# Side-chain substitutions in a minibinder against a bacterial multi-ubiquitin domain-containing protein

The target is a bacterial multi-ubiquitin domain-containing protein.

Target sequence: MSNEHAKNGNDFTPIIIDNKPYKAPKSPMTGSELRALAVPPIASDYELWLEMPGDDDDKIADNQAVELKPGMHFYSVLGQINPGASDGTL

Starting binder: SEYELVDGLREYYNEVGAGAFDKEMALRLLRVYQFMAREAMEEGDVEAAFEIARNAGEKILEKASKYASPEEREELEREFEEFMRELEEMERRQ

Predicted starting complex, target first:
Amino acid sequence: MSNEHAKNGNDFTPIIIDNKPYKAPKSPMTGSELRALAVPPIASDYELWLEMPGDDDDKIADNQAVELKPGMHFYSVLGQINPGASDGTL
Amino acid sequence: SEYELVDGLREYYNEVGAGAFDKEMALRLLRVYQFMAREAMEEGDVEAAFEIARNAGEKILEKASKYASPEEREELEREFEEFMRELEEMERRQ
Repeated sequence: MSNEHAKNGNDFTPIIIDNKPYKAPKSPMTGSELRALAVPPIASDYELWLEMPGDDDDKIADNQAVELKPGMHFYSVLGQINPGASDGTL
Repeated sequence: SEYELVDGLREYYNEVGAGAFDKEMALRLLRVYQFMAREAMEEGDVEAAFEIARNAGEKILEKASKYASPEEREELEREFEEFMRELEEMERRQ
């Protein structure tokens, strides 16, 4: 596999995760990719959320692609009390 | 350590929720936005720097208008105006 580079062209998107700044290497990124970008990585028993204008923030699923814009603010919340499951199904 | 600090901020968000306002948290977030915008400006990405600042204002000042006291809102507005003035000065020095 010769071309794994997705960073050709230097398009980094500055974002915030849990009050820390990160340079996202591509857009869009999935919830799983955003979790892995964080240092330390966001563990599966935390939910990933995107702060939205107004009163209702978006919960980001692991496979959900998010188009990134400079200054987007993500945060993690301990969301499940049931160990071992974080699947987005109610 | 940094890990402990991050955990403390996560716990705070769990308790306060997305619709609540806390001036100390707003100021901490503003400082993160300021750092990011300055870094973008130093890297030559003027457009990103101002987009970061605009997003900061829309999010922080909008919540302040709903939940903060008039005095808290005015303080945040002054901080934001200084932030914008600094970015404009940095742009002119580029």

All structures and effects described here are predictions, and none comes from measurement.

## 1. M36V and K59A

Binder M36, on helix 2, rests against target P14, I15, I16 and P21, while binder K59, on helix 3, lies against target E51. Shortening both gives a large predicted loss, so the starting design remains the parent sequence. The binder shifts, V36 reaches only target P14 and I16, and A59 scarcely meets target E51. Valine may be too short for this nonpolar patch, although the two effects cannot be separated.

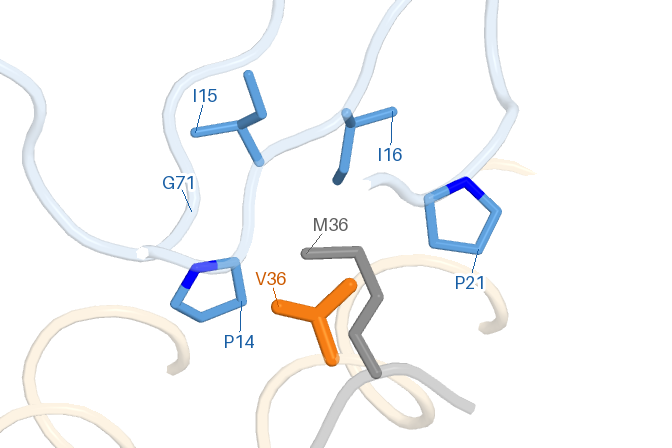
M36V beside target P14, I15, I16 and P21, with the old side chain gray, the new one orange and target residues blue. Throughout, dashed lines are the polar contacts of just the one model drawn; the description keeps to bonds found in a majority of the models.

## 2. V6I, L9R, F35T and Y67T

On binder helix 1, V6 has no steady partner and L9 grazes target N19. Binder F35 (helix 2) covers target P21, and binder Y67 (helix 3) brushes target D55. The variant shows a large predicted loss and is dropped. None of the new residues keeps a steady contact in the shifted complex. Removing the ring from target P21 plausibly contributes, since aromatic faces pack well against proline.

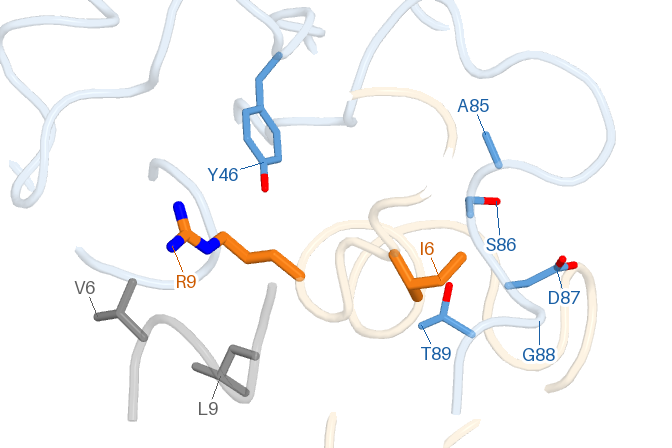
L9R and V6I, with the old binder superimposed on the new pose, near target Y46 and A85 to T89.

## 3. R10M, E62T and Y67I

Binder R10, on helix 1, forms a salt bridge with target D18, leans on target Y46 and hydrogen-bonds to target S76. Binder E62 and Y67, on helix 3, skim the target's P53–D55 loop. A large predicted loss follows. The binder moves, and all three positions lack steady contacts. Methionine can replace neither arginine's charge nor its hydrogen-bond donors, which is probably part of the cost.

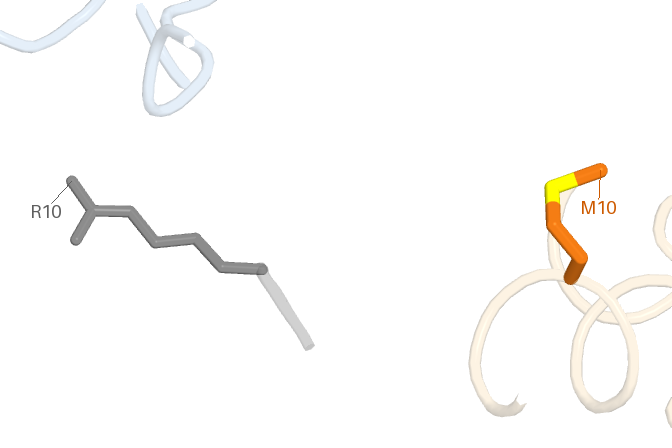
R10M, with the old binder superimposed on the new pose and no target residue near enough to draw.

## 4. L9Y, M36L and N55R

Binder L9 grazes target N19, binder M36 covers the nonpolar patch, and binder N55, on helix 3, hydrogen-bonds to the backbone of target P70. The result is a predicted gain, and all three substitutions enter the parent sequence.

Y9 has no steady partner, and L36 preserves methionine's contacts. R55 keeps the hydrogen bond and also lies along target K69, G71 and M72. As the binder shifts, its K59 bonds to the backbone of target M52 and G54, while its K63 loses a salt bridge to target E51. Arginine's longer reach is a likely contributor, though it is not tested alone.

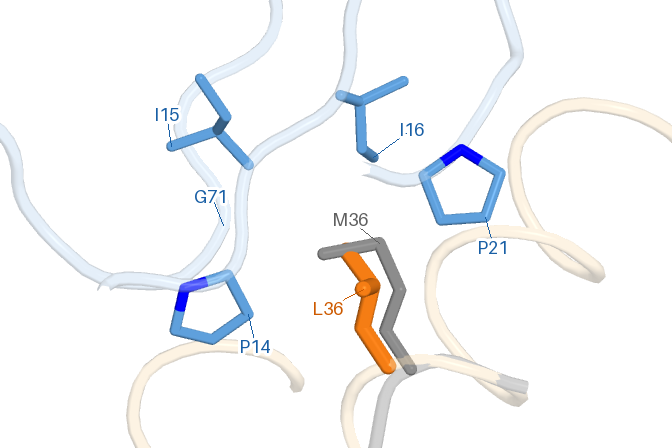
M36L beside target P14, I15, I16 and P21.

## 5. V32P and A48E

Binder V32, on helix 2, touches target I16, N19 and P21, and binder A48, on helix 3, meets target P70. This pair produces a large predicted loss. P32 misses target P21, E48 reaches target P14 as well as P70, and binder L29 and Y33 lose packing as the pose changes. A charge between two target prolines may be unfavorable, but the share of each substitution is unknown.

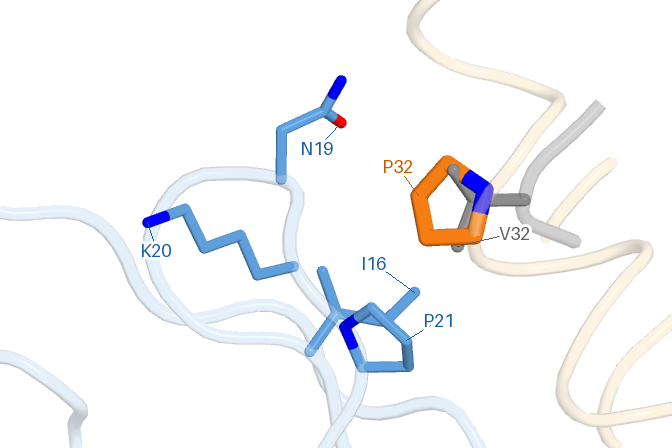
V32P near target I16, N19, K20 and P21.

## 6. E43A and E62R

Binder E43, on helix 2, pairs with the charge of target K23, and binder E62 hydrogen-bonds to the backbone of target G54. The predicted loss is large. The binder can no longer be placed reliably, so there are no new contacts to explain the result.

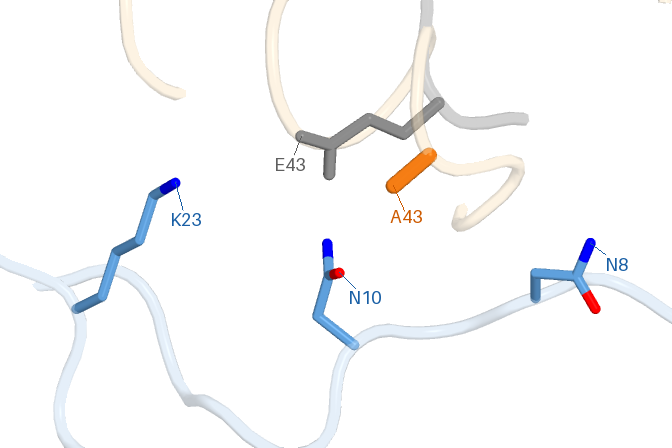
E43A with target N8, N10 and K23.

## 7. F35Y and A48Q

Binder F35 and A48 sit against target P21 and P70, respectively. Enlarging both brings a large predicted loss. Both contacts survive and Q48 adds target P14, but the binder shifts: its E43, I52 and R55 part from target K23, P14 and M72, respectively. As in variant 5, extra bulk at position 48 may displace the neighbors.

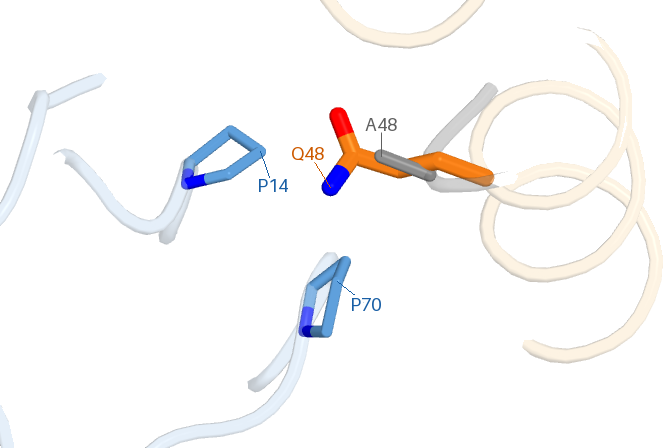
A48Q beside target P14 and P70.

## 8. E11N and V32Y

Binder E11, on helix 1, has no lasting contact, whereas V32 nestles among target I16, N19 and P21. The variant suffers a large predicted loss. No dependable complex emerges, perhaps because tyrosine is too big for the space at position 32.

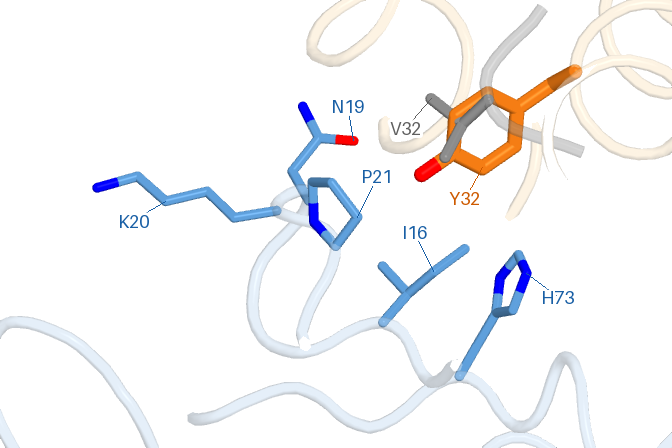
V32Y near target I16, N19, P21 and H73.

## 9. E51I and E62R

The binder's own E51, on helix 3, rests on target P70, and its E62 bonds to the backbone of target G54. Replacing them leads to a large predicted loss. The binder's placement is too uncertain to show which substitution matters.

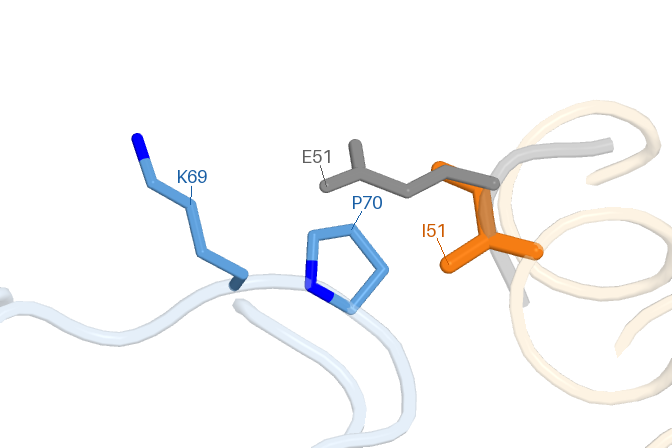
Binder substitution E51I beside target K69 and P70.

## 10. L5K, E15K, E51M and R55L

On binder helix 1, L5 brushes target D18, and E15 sits near the like charges of target E51 and D57. Binder E51 and R55 engage the target's P70 loop. Together the substitutions cause a large predicted loss. Neither lysine finds a steady partner, and M51 still meets target P70. L55 retains only target G71, and binder K59 loses its bond to target G54. Giving up arginine's contacts probably outweighs any relief of repulsion.

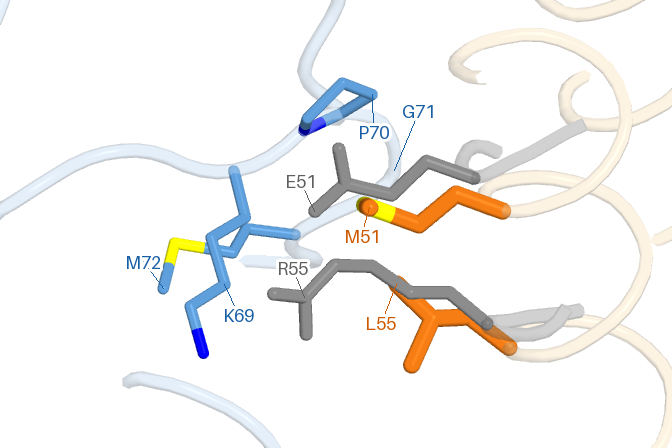
R55L and E51M beside target K69, P70, G71 and M72.

## 11. Y12F and V32Y

Binder Y12, on helix 1, makes no steady contact, and V32 touches target I16, N19 and P21. The outcome is a large predicted loss, with no reliable binding arrangement. Variant 8 shares V32Y and behaves alike, strengthening the inference that a large ring crowds this site.

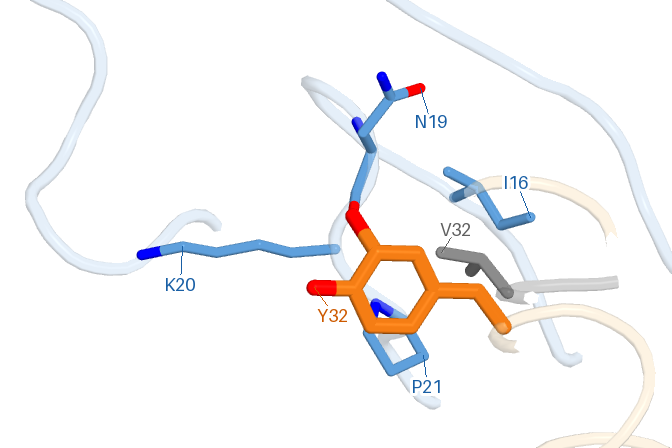
V32Y with target I16, N19, K20 and P21.

## 12. V32W, R55Y, E62R and K66E

Binder V32 adjoins target I16, binder R55 follows the target's P70 loop, and binder E62 bonds to target G54. K66, on binder helix 3, forms a salt bridge with target D55. A large predicted loss leaves variant 4 as the parent sequence. No trustworthy complex is available, but bulk at position 32 and repulsion between binder E66 and target D55 are both plausible causes.

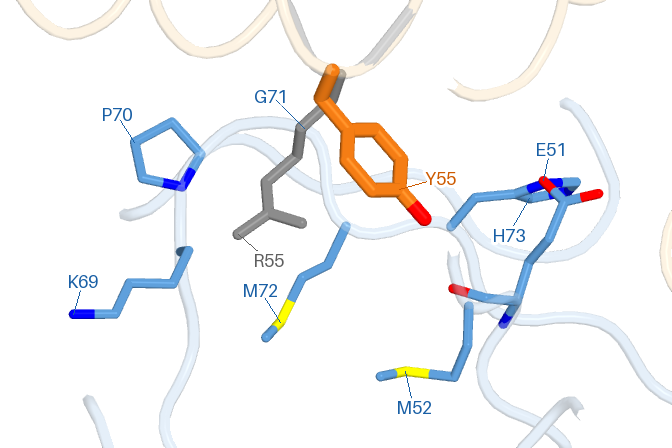
R55Y, with the variant superimposed on the earlier pose, near target E51, M52 and K69 to H73.

## 13. D22S and K59S

Binder D22 lies in a loop without a steady target partner. Binder K59 leans on target E51 and bonds to the backbone of target M52 and G54. The two serines yield a predicted gain and join the parent sequence. S22 remains unengaged, S59 hydrogen-bonds to target E51, and binder N14 regains contact with target V77. A short hydroxyl donor may suit this carboxylate, though the loop substitution could also contribute.

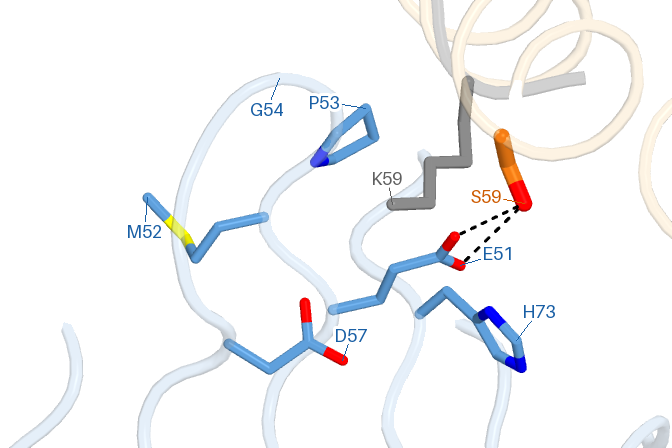
K59S near target E51, M52, P53 and G54.

## 14. V32P, E43A, E62R and L76I

Binder V32 touches target I16, N19 and P21, while binder E43 and E62 make polar contacts with target K23 and G54, respectively. L76, on binder helix 4, has no steady target contact. The combination gives a predicted gain and becomes the parent sequence.

P32 keeps target I16 and N19, R62 only skims target E51 to G54, and A43 and I76 have no steady partners. In the shifted pose, binder R28 gains a backbone hydrogen bond to target N19 and binder Y33 bonds to target H73, while binder L29 and E58 lose packing. The new bonds may compensate for the lost contacts. Three of these substitutions accompany losses in variants 5 and 6, so their effects appear to depend on the surrounding sequence.

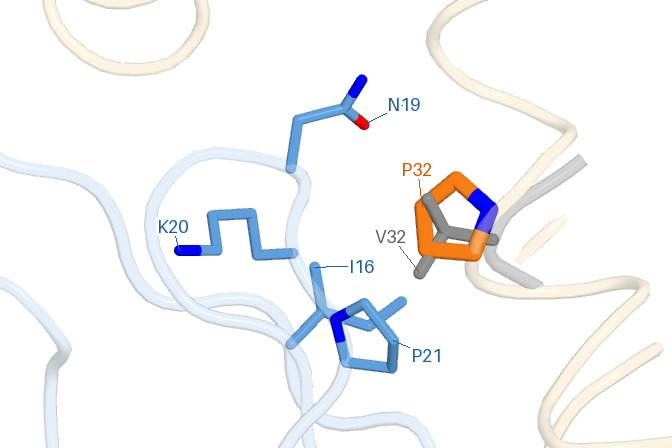
V32P beside target I16, N19, K20 and P21.

## 15. V6T, Y9L, R55E and I76L

Binder V6 grazes target D18, and binder Y9 now rests on target N19 and bonds to target H73. Binder R55 holds the target's P70 loop, while binder I76 has no target partner. The variant shows a predicted loss, milder than the earlier ones, and is set aside. T6, L9 and L76 make no steady contacts, and E55 retains only target G71. Losing the hydrogen bonds at positions 9 and 55 is a likely cause.

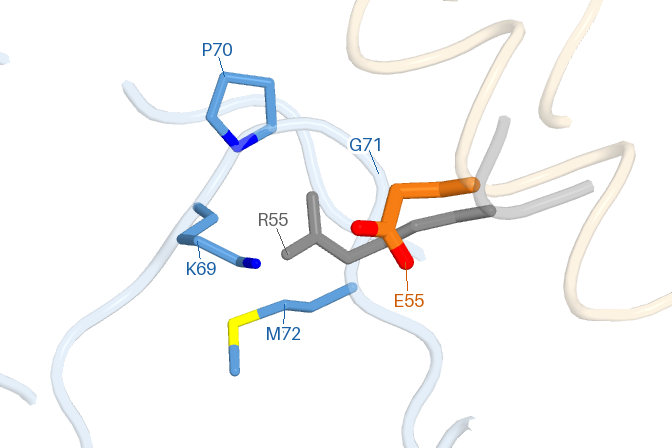
R55E beside target K69, P70, G71 and M72.

## 16. P32Y, Y33Q, E39D and R55W

On binder helix 2, P32 and Y33 both touch target I16, Y33 also bonds to target H73, and E39 forms a salt bridge with target K23. Binder R55 bonds to the backbone of target P70. These substitutions incur a large predicted loss. The binder cannot be positioned with confidence, as with every aromatic residue tried at position 32, although the other three substitutions may share responsibility.

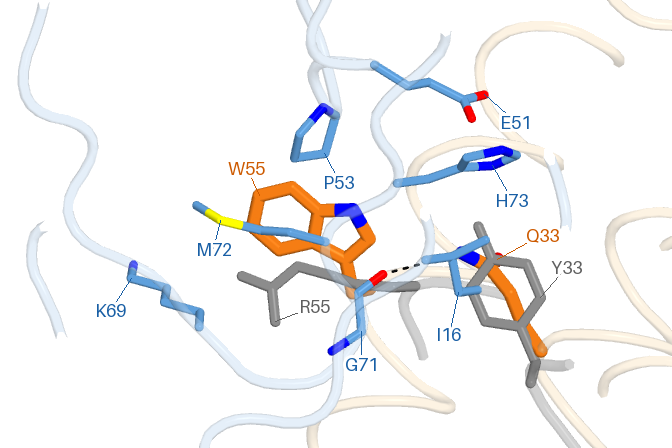
R55W and Y33Q near target I16, K69, G71, M72 and H73.

## The resulting design

Variant 14 is the best overall, with a large predicted gain over the start and a confidently modelled interface. It carries L9Y, D22S, V32P, M36L, E43A, N55R, K59S, E62R and L76I.

Final binder: SEYELVDGYREYYNEVGAGAFSKEMALRLLRPYQFLAREAMEAGDVEAAFEIARRAGESILRKASKYASPEEREEIEREFEEFMRELEEMERRQ

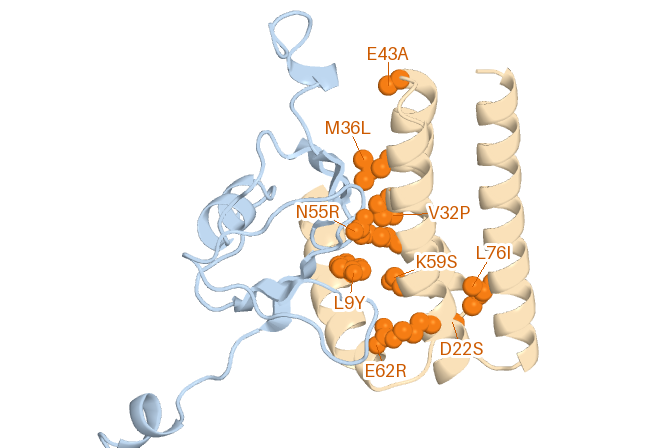
The final complex, with the target pale blue, the binder pale orange and the substituted side chains as orange spheres.

## What the target wants from a binder

The predictions favor nonpolar cover for target P14, I15, I16 and P21, supplied by binder L36, F35, I52 and a compact valine or proline at position 32. At the target's P70 loop, they favor a small binder A48 and a long hydrogen-bond donor, R55.

Polar contacts surround this core. Binder Y9 and Y33 bond to target H73, binder R10 to target S76, and binder S59 to target E51. Binder E2, E39, K63 and K66 complement the charges of target K20, K23, E51 and D55, respectively.

The predictions argue against aromatic residues at binder position 32, larger side chains at 48, valine at 36, and replacing R10, F35 or R55. Every variant combines substitutions, so these preferences remain inferences, and a substitution that accompanies a loss in one setting may be acceptable in another.